Biochemist: The target is a DUF2577 domain-containing protein from Eubacteriales, possibly just one domain of it, and the binder is a nanobody.

Target: MFLPEIQLSIKNYLETIKLTDYVYGEITSLSPLRIKIDQKLELPDSVIILTSNVIEKKIIVGVEEITINEGLQINDKVILLRVEKGQKFIVLSKVV

Starting nanobody: EVQLVESGGGLVQAGGSLRLSCVASGIIIEDDAMAWYRQPPGNERDWVATIYEDIILYADSVKGRFTVSRDNAKNTLYLQMNSLEPEDTATYYCWDQDSDIWGQGTLVTVSS

The predicted pose of the binder on its target:
């Protein structure tokens, strides 16, 4: 009886402090950037932090411009870290 | 039939507080992603806060001063605004992301 009450209190505390966790998302818009998590919540772009892994990169080889990372595209699946007490989301990478 | 109605706006001095309400009818908002936006005079509509289950997000400009909450029994979304500044002057809109329904807005004017 007493132990379950303590366990519930600890569970509630941990949920309140919003420890770092990951979520999956889908790109729904690029301009402005929108990412839907949990198949329902569309994140505003001001809480999204991009990593270099998901930004378009091009290089010049001779006279040609070659894209080595196409960046994010509509319907891409991504993995995000939820950080800063759940207020920000870091886009780590696309997933396949 | 389905509508969101904001209320609680008005004129307030800087440093003051207001609580906005958004009452939903025709839909149940308990499980919906809900948000507050604001449109300053002559400007675009800006995101203020979002609530979805236990996920609550704030724009950097209002973090620590504004608090979003909901009362599921009253089918109502709230925005508690504290330490108001003249830059908070705007028409405030409530939005149900799931139904893509906006309220008509309530004007908040913060005088210096």
């Amino acid at each position: 009886m007493f132990l379950p009450e303590i366990q519930l209190s600890i569970k509630n505390y941990l949920e309140t402090i919003k420890l770092t966790d990951y979520v999956y998302g889908e790109i729904t818009s690029l301009s402005p950037l929108r990412i839907k998590i949990d198949q329902k919540l569309e994140l505003p772009d001001s809480v999204i932090i991009l990593t270099s892994n998901v930004i378009e990169k091009k290089i010049i080889v001779g006279v040609e411009e070659i894209t080595i990372n196409e960046g994010l595209q509509i319907n891409d699946k991504v993995i995000l870290l939820r950080v800063e007490k759940g207020q920000k989301f870091i886009v780590l990478s696309k997933v396949v | 039939e389905v509508q969101l109605v904001e209320s609680g706006g008005g004129l307030v001095q800087a440093g003051g507080s207001l609580r906005l309400s958004c009452v939903a009818s025709g839909i149940i908002i308990e499980d919906d992603a809900m948000a507050w936006y604001r449109q300053p005079p002559g400007n675009e509509r800006d995101w203020v806060a979002t609530i979805y289950e236990d996920i609550i997000l704030y724009a950097d400009s209002v973090k620590g001063r504004f608090t979003v909450s909901r009362d599921n029994a009253k089918n109502t979304l709230y925005l508690q605004m504290n330490s108001l500044e003249p830059e908070d002057t705007a028409t405030y809109y409530c939005w149900d992301q799931d139904s893509d329904i906006w309220g008509q807005g309530t004007l908040v004017t913060v005088s210096s």

Where on the target is the site?

Structural biologist: It lies mostly on strands, including K40 to L43, R82 and Q87 to F89, with loop residues such as K18 and D38 and helical V47 alongside. Numbering runs sequentially along each chain, not by an antibody scheme. Every structure and outcome here is a model's prediction, with nothing measured.

Biochemist: The starting nanobody is our baseline. Its I56, in CDR2, makes a backbone hydrogen bond to the target's Q87. What happens to binding with I56H?

Structural biologist: Predicted binding stays about level, so the baseline stands. Histidine keeps that bond, which probably asks little of the side chain.

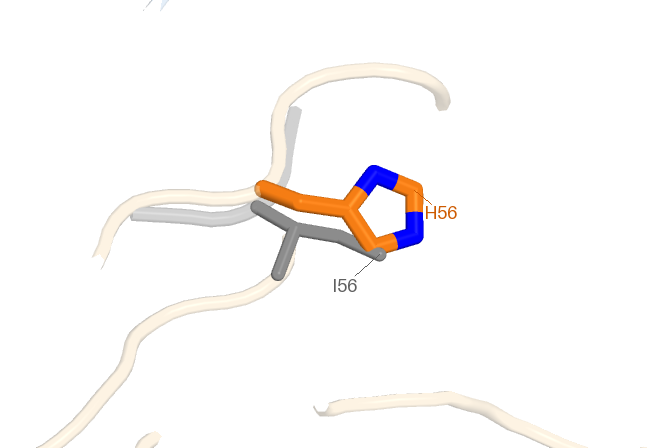
I56H, with no target residue close enough to draw; in the close-ups, old side chains are gray, new ones orange and target residues blue. Each close-up shows one of several predicted models, with close polar atoms joined by dashes; only those that persist from model to model count as bonds in the text.

Biochemist: The binder's A33, in CDR1, only grazes the target's K40 and L41. What would you expect from A33K?

Structural biologist: Expect much weaker binding. The model cannot place this mutant reliably. A long, positive side chain may be both crowded here and repelled by K40.

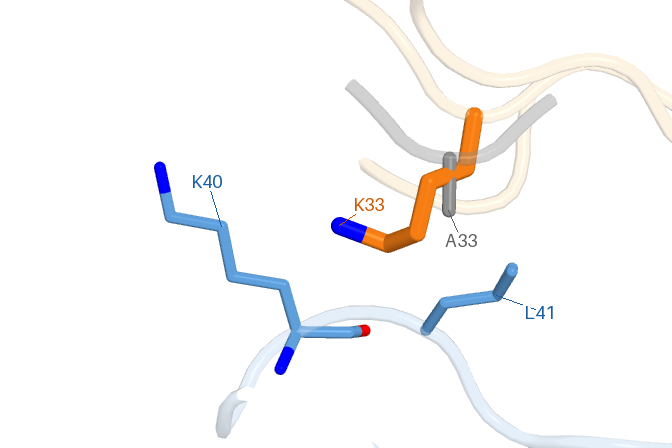
A33K with the target's K40 and L41.

Biochemist: D54, in CDR2, forms a salt bridge with the target's K18. Is D54Y tolerated without loss of affinity?

Structural biologist: No, affinity is predicted to fall, and no dependable pose emerges. Tyrosine has no negative charge to offer K18, which is the likely cost.

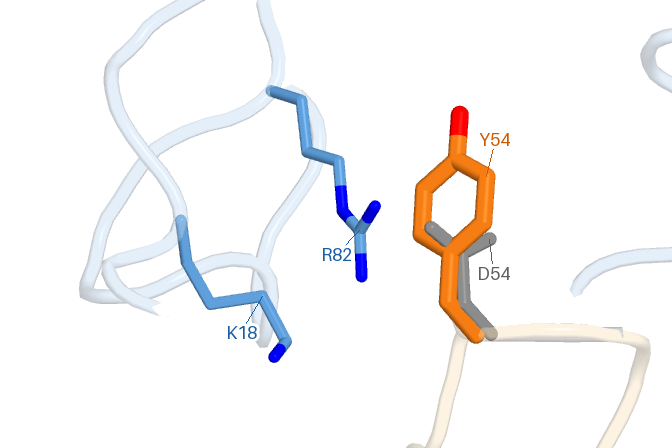
D54Y with the target's K18 and R82.

Biochemist: D31, in CDR1, has a backbone hydrogen bond to the target's K40. Does D31L favour binding or disfavour it?

Structural biologist: The prediction disfavours it. The backbone bond survives, so the contacts don't explain the drop. Perhaps aspartate's charge suits the nearby lysine, or it helps shape the loop.

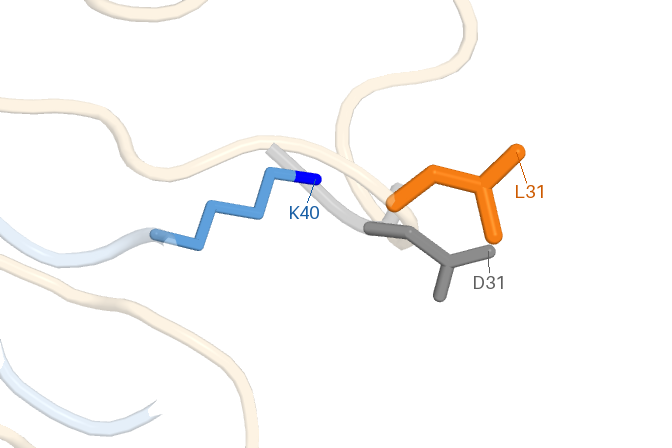
D31L with the target's K40.

Biochemist: I55, in CDR2, rests against the target's L41 and R82. Does I55V damage binding?

Structural biologist: It does; modelled binding suffers badly, and the placement becomes uncertain. Valine is only one carbon smaller, which suggests that this position needs enough reach to meet the target.

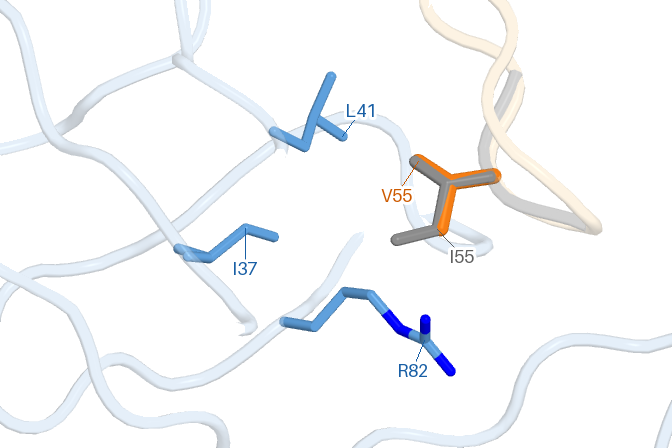
I55V with the target's I37, L41 and R82.

Biochemist: Is I55W, at that same contact with L41 and R82, predicted to be the better binder?

Structural biologist: No, it is predicted to be comparable, and the baseline keeps isoleucine. Tryptophan retains both partners and adds the target's I37 and F89. There seems to be room for a large ring, though the wider contact brings no clear gain.

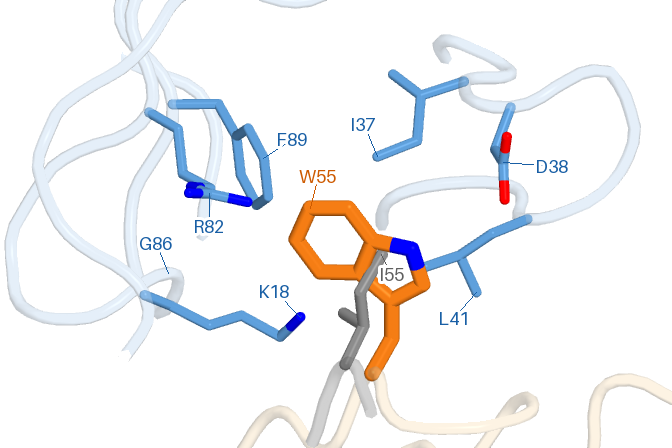
I55W with target residues including I37, L41, R82 and F89.

Biochemist: L57, also in CDR2, lies against the target's Q87 and F89. What happens with L57Y?

Structural biologist: Computed binding is about level, but the nanobody docks differently, with tyrosine against the target's V61 and I66. That is no evidence that tyrosine fits the original site, and the replacement is not kept.

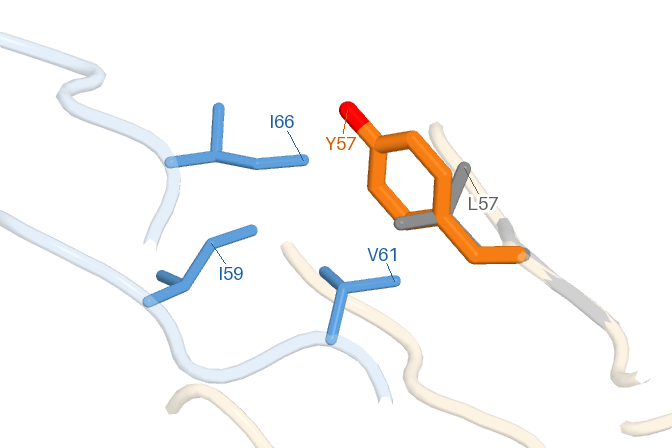
L57Y with the target's I59, V61 and I66, the old binder laid onto the new pose.

Biochemist: Its CDR2 neighbour Y58 makes a backbone hydrogen bond to the target's Q87. What would you expect from Y58W?

Structural biologist: Expect weaker binding. The bond persists, and the binder's K63 no longer sits close to the target's K88. Separating like charges should if anything help, so the contacts leave the result unexplained. The larger ring may simply fit less well.

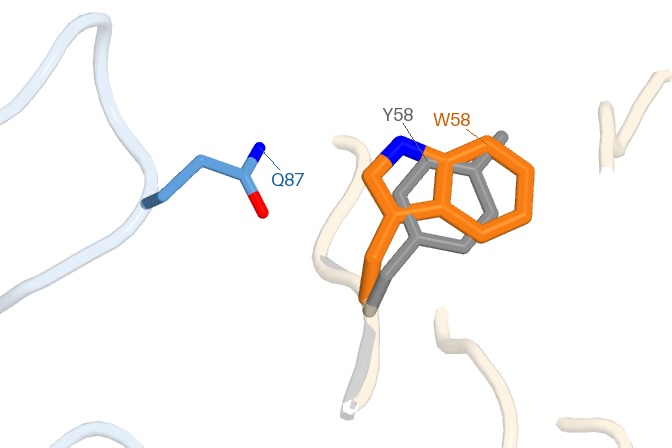
Y58W with the target's Q87.

Biochemist: Back to the binder's D54 and its salt bridge to the target's K18. Is D54V tolerated?

Structural biologist: No, the predicted loss is large, and the model settles on no convincing complex. Both uncharged replacements do worse, which points to the salt bridge. Valine's branching may also strain the loop.

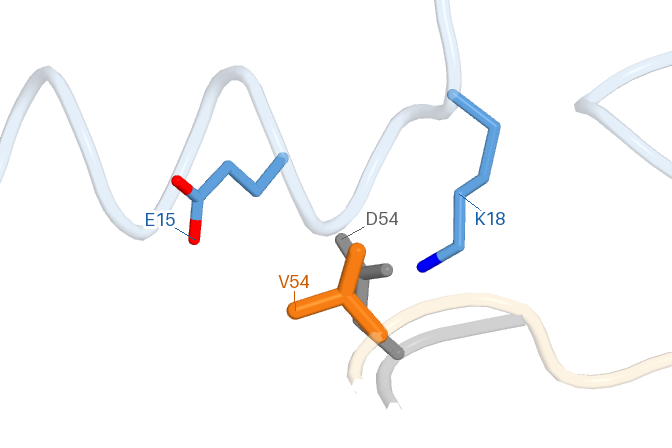
D54V with the target's E15 and K18.

Biochemist: Does D31Q, where the binder's backbone bonds to the target's K40, favour binding or disfavour it?

Structural biologist: It strongly disfavours it in the model, leaving the pose unresolved. Glutamine is polar, yet fares worse than leucine, so polarity alone seems insufficient. Aspartate's charge or shortness may be what counts.

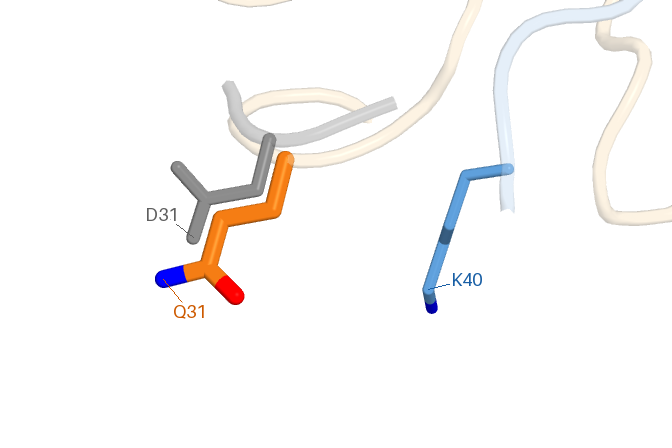
D31Q with the target's K40.

Biochemist: Take the binder's Y58 again, with its backbone bond to the target's Q87. Does Y58R damage binding?

Structural biologist: It does; predicted binding suffers severely, with no trustworthy pose. Arginine gives up the ring and adds positive charge near a site already rich in it. Together with the tryptophan result, this suggests that tyrosine's own shape matters.

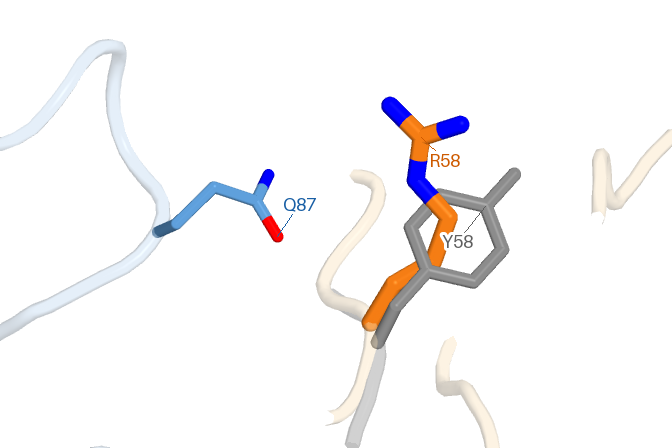
Y58R with the target's Q87.

Biochemist: I28, in CDR1, has no consistent contact with the target. Is I28T predicted to be the better binder?

Structural biologist: Yes, it is predicted to be better, and it becomes the baseline. Threonine makes no lasting contact either, so the interface offers no explanation. A smaller, polar side chain might help the loop settle.

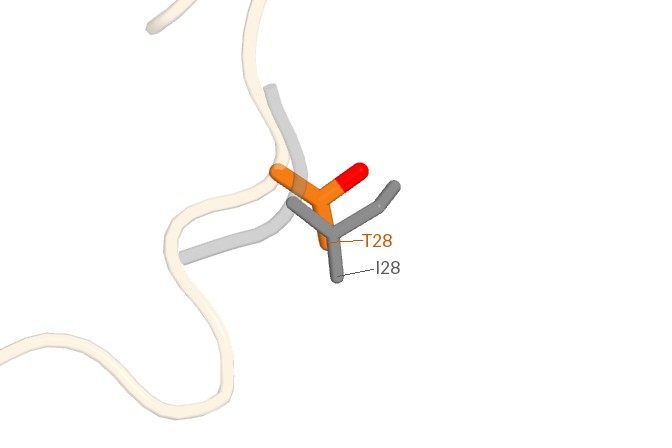
I28T, with no target residue near enough to be drawn.

Biochemist: With I28T in place, the binder's D31 still bonds through its backbone to the target's K40. What happens with D31Q now?

Structural biologist: Predicted binding again deteriorates sharply, and the docking is again uncertain. Whatever aspartate contributes, threonine at 28 does not appear to make up for its loss.

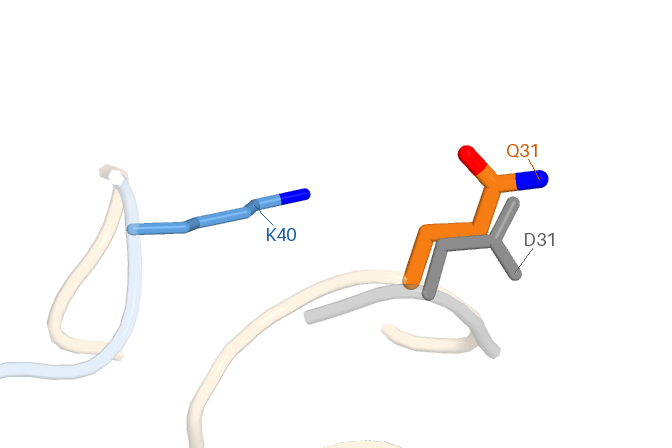
D31Q with the target's K40.

Biochemist: Y52, in CDR2, leans on the target's K40 and L41. What would you expect from Y52F?

Structural biologist: Expect roughly unchanged binding, so tyrosine stays. Phenylalanine meets the same residues. The ring probably does the work, covering leucine and the hydrocarbon part of lysine, with little need for the hydroxyl.

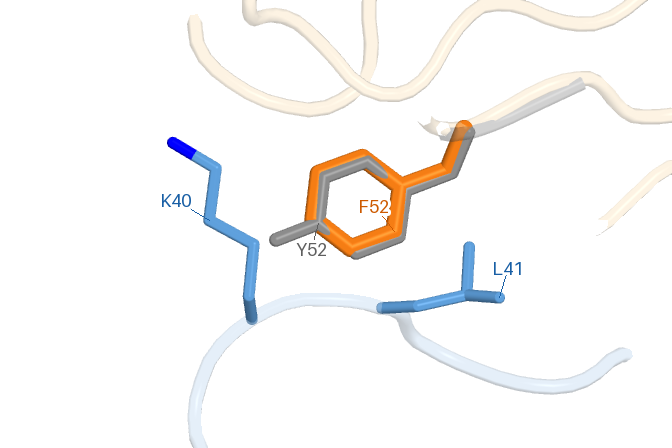
Y52F with the target's K40 and L41.

Biochemist: Is Y52V tolerated at that contact with K40 and L41?

Structural biologist: No, much of the predicted affinity is lost, and the mutant has no well-defined pose. Valine is hydrophobic too, but presumably too small to cover what either ring covers.

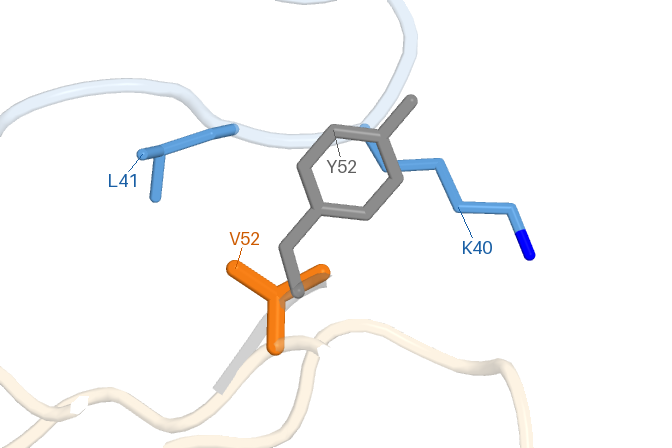
Y52V with the target's K40 and L41.

Biochemist: The baseline still has I55 against the target's L41 and R82. Does I55Y favour binding or disfavour it?

Structural biologist: The prediction favours it, and it joins I28T in the baseline. Tyrosine contacts the target's I37, D38, L41, R82 and F89, and forms a hydrogen bond to D38. Tryptophan reaches much the same patch without that bond and only draws level, albeit before I28T. The likely advantage is a ring that fills the space and also has a polar tip for D38.

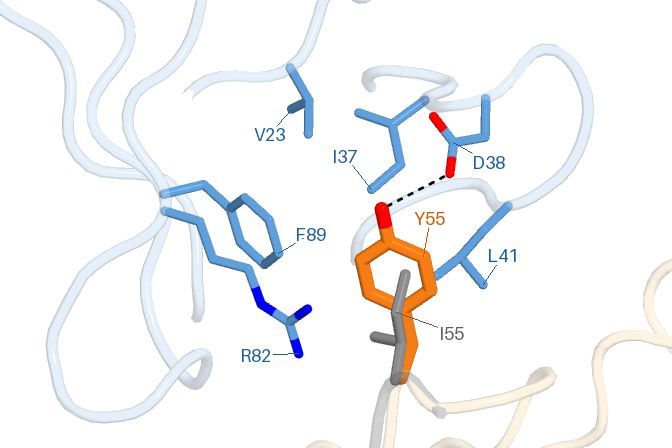
I55Y with the target's V23, I37, D38, L41, R82 and F89.

Biochemist: The binder's A33 just brushes the target's K40 and L41. Does A33P damage binding?

Structural biologist: It doesn't; computed binding improves, and proline is carried forward with I28T and I55Y. It sits more fully against K40 and L41, although the backbone bond from the binder's D31 to K40 disappears. Unlike lysine, proline adds compact, uncharged bulk, and it may stiffen the loop. That apparently outweighs the lost bond.

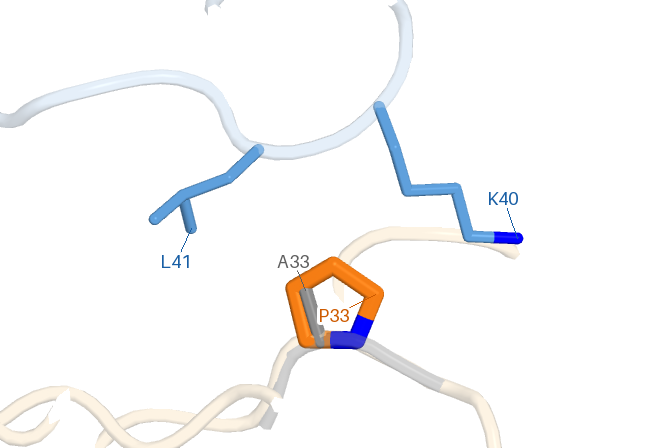
A33P with the target's K40 and L41.

Biochemist: The binder's L57 lies against the target's Q87 and F89. Is L57T predicted to be the better binder?

Structural biologist: No, it is predicted to be far worse. The pose changes, and threonine touches the target's V61 instead. Both replacements here move the nanobody, so leucine's fit against Q87 and F89 probably helps hold the original arrangement.

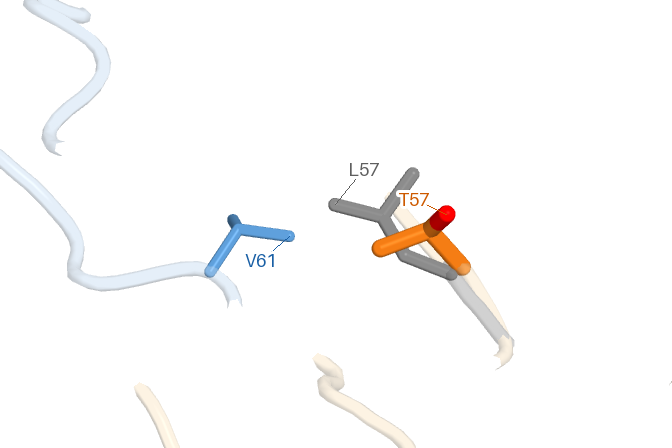
L57T with the target's V61, the old binder laid onto the new pose.

Biochemist: Which design is best overall?

Structural biologist: I28T/A33P/I55Y. It is predicted to bind far better than the start, though confidence in its modelled interface is only moderate.

Final nanobody: EVQLVESGGGLVQAGGSLRLSCVASGITIEDDPMAWYRQPPGNERDWVATIYEDYILYADSVKGRFTVSRDNAKNTLYLQMNSLEPEDTATYYCWDQDSDIWGQGTLVTVSS

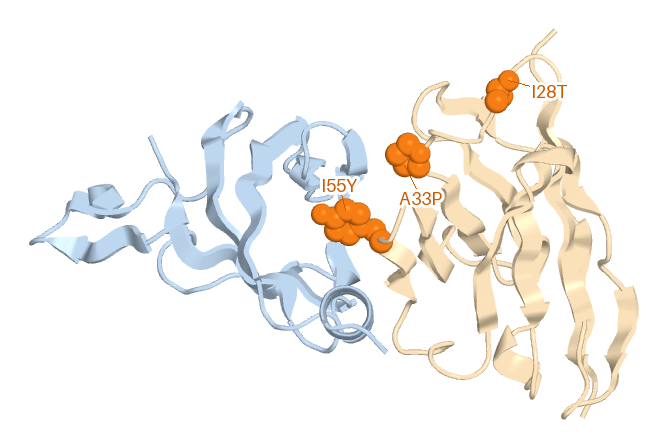
The whole final complex, with the target pale blue, the binder pale orange and the side chains that differ from the start as orange spheres.

Biochemist: So what does this target want from a binder?

Structural biologist: The predictions favour close cover of the target's K40 and L41, from an aromatic ring at binder position 52 and a compact proline at 33. At 55 they favour tyrosine, which spans the patch around the target's I37, L41, R82 and F89 and bonds to D38. The binder's 56 to 58 run along the target's Q87: 56 accepts isoleucine or histidine, leucine at 57 keeps the pose, and 58 prefers tyrosine. Aspartate is favoured at 54, opposite the target's K18, and at 31, though 31 is untested alongside the proline. Threonine is preferred to isoleucine at 28, away from the interface.

Other modelled contacts come from binder residues that are never varied. W47 meets the target's P44 and V47, Q97 bonds to the backbone of K40 and E42, and D60 and D98 form salt bridges with K88 and K40 respectively. The predictions argue against shrinking 52 or 55, putting threonine at 57, removing the acid at 31 or 54, and adding positive charge at 33 or 58 against this lysine-rich site.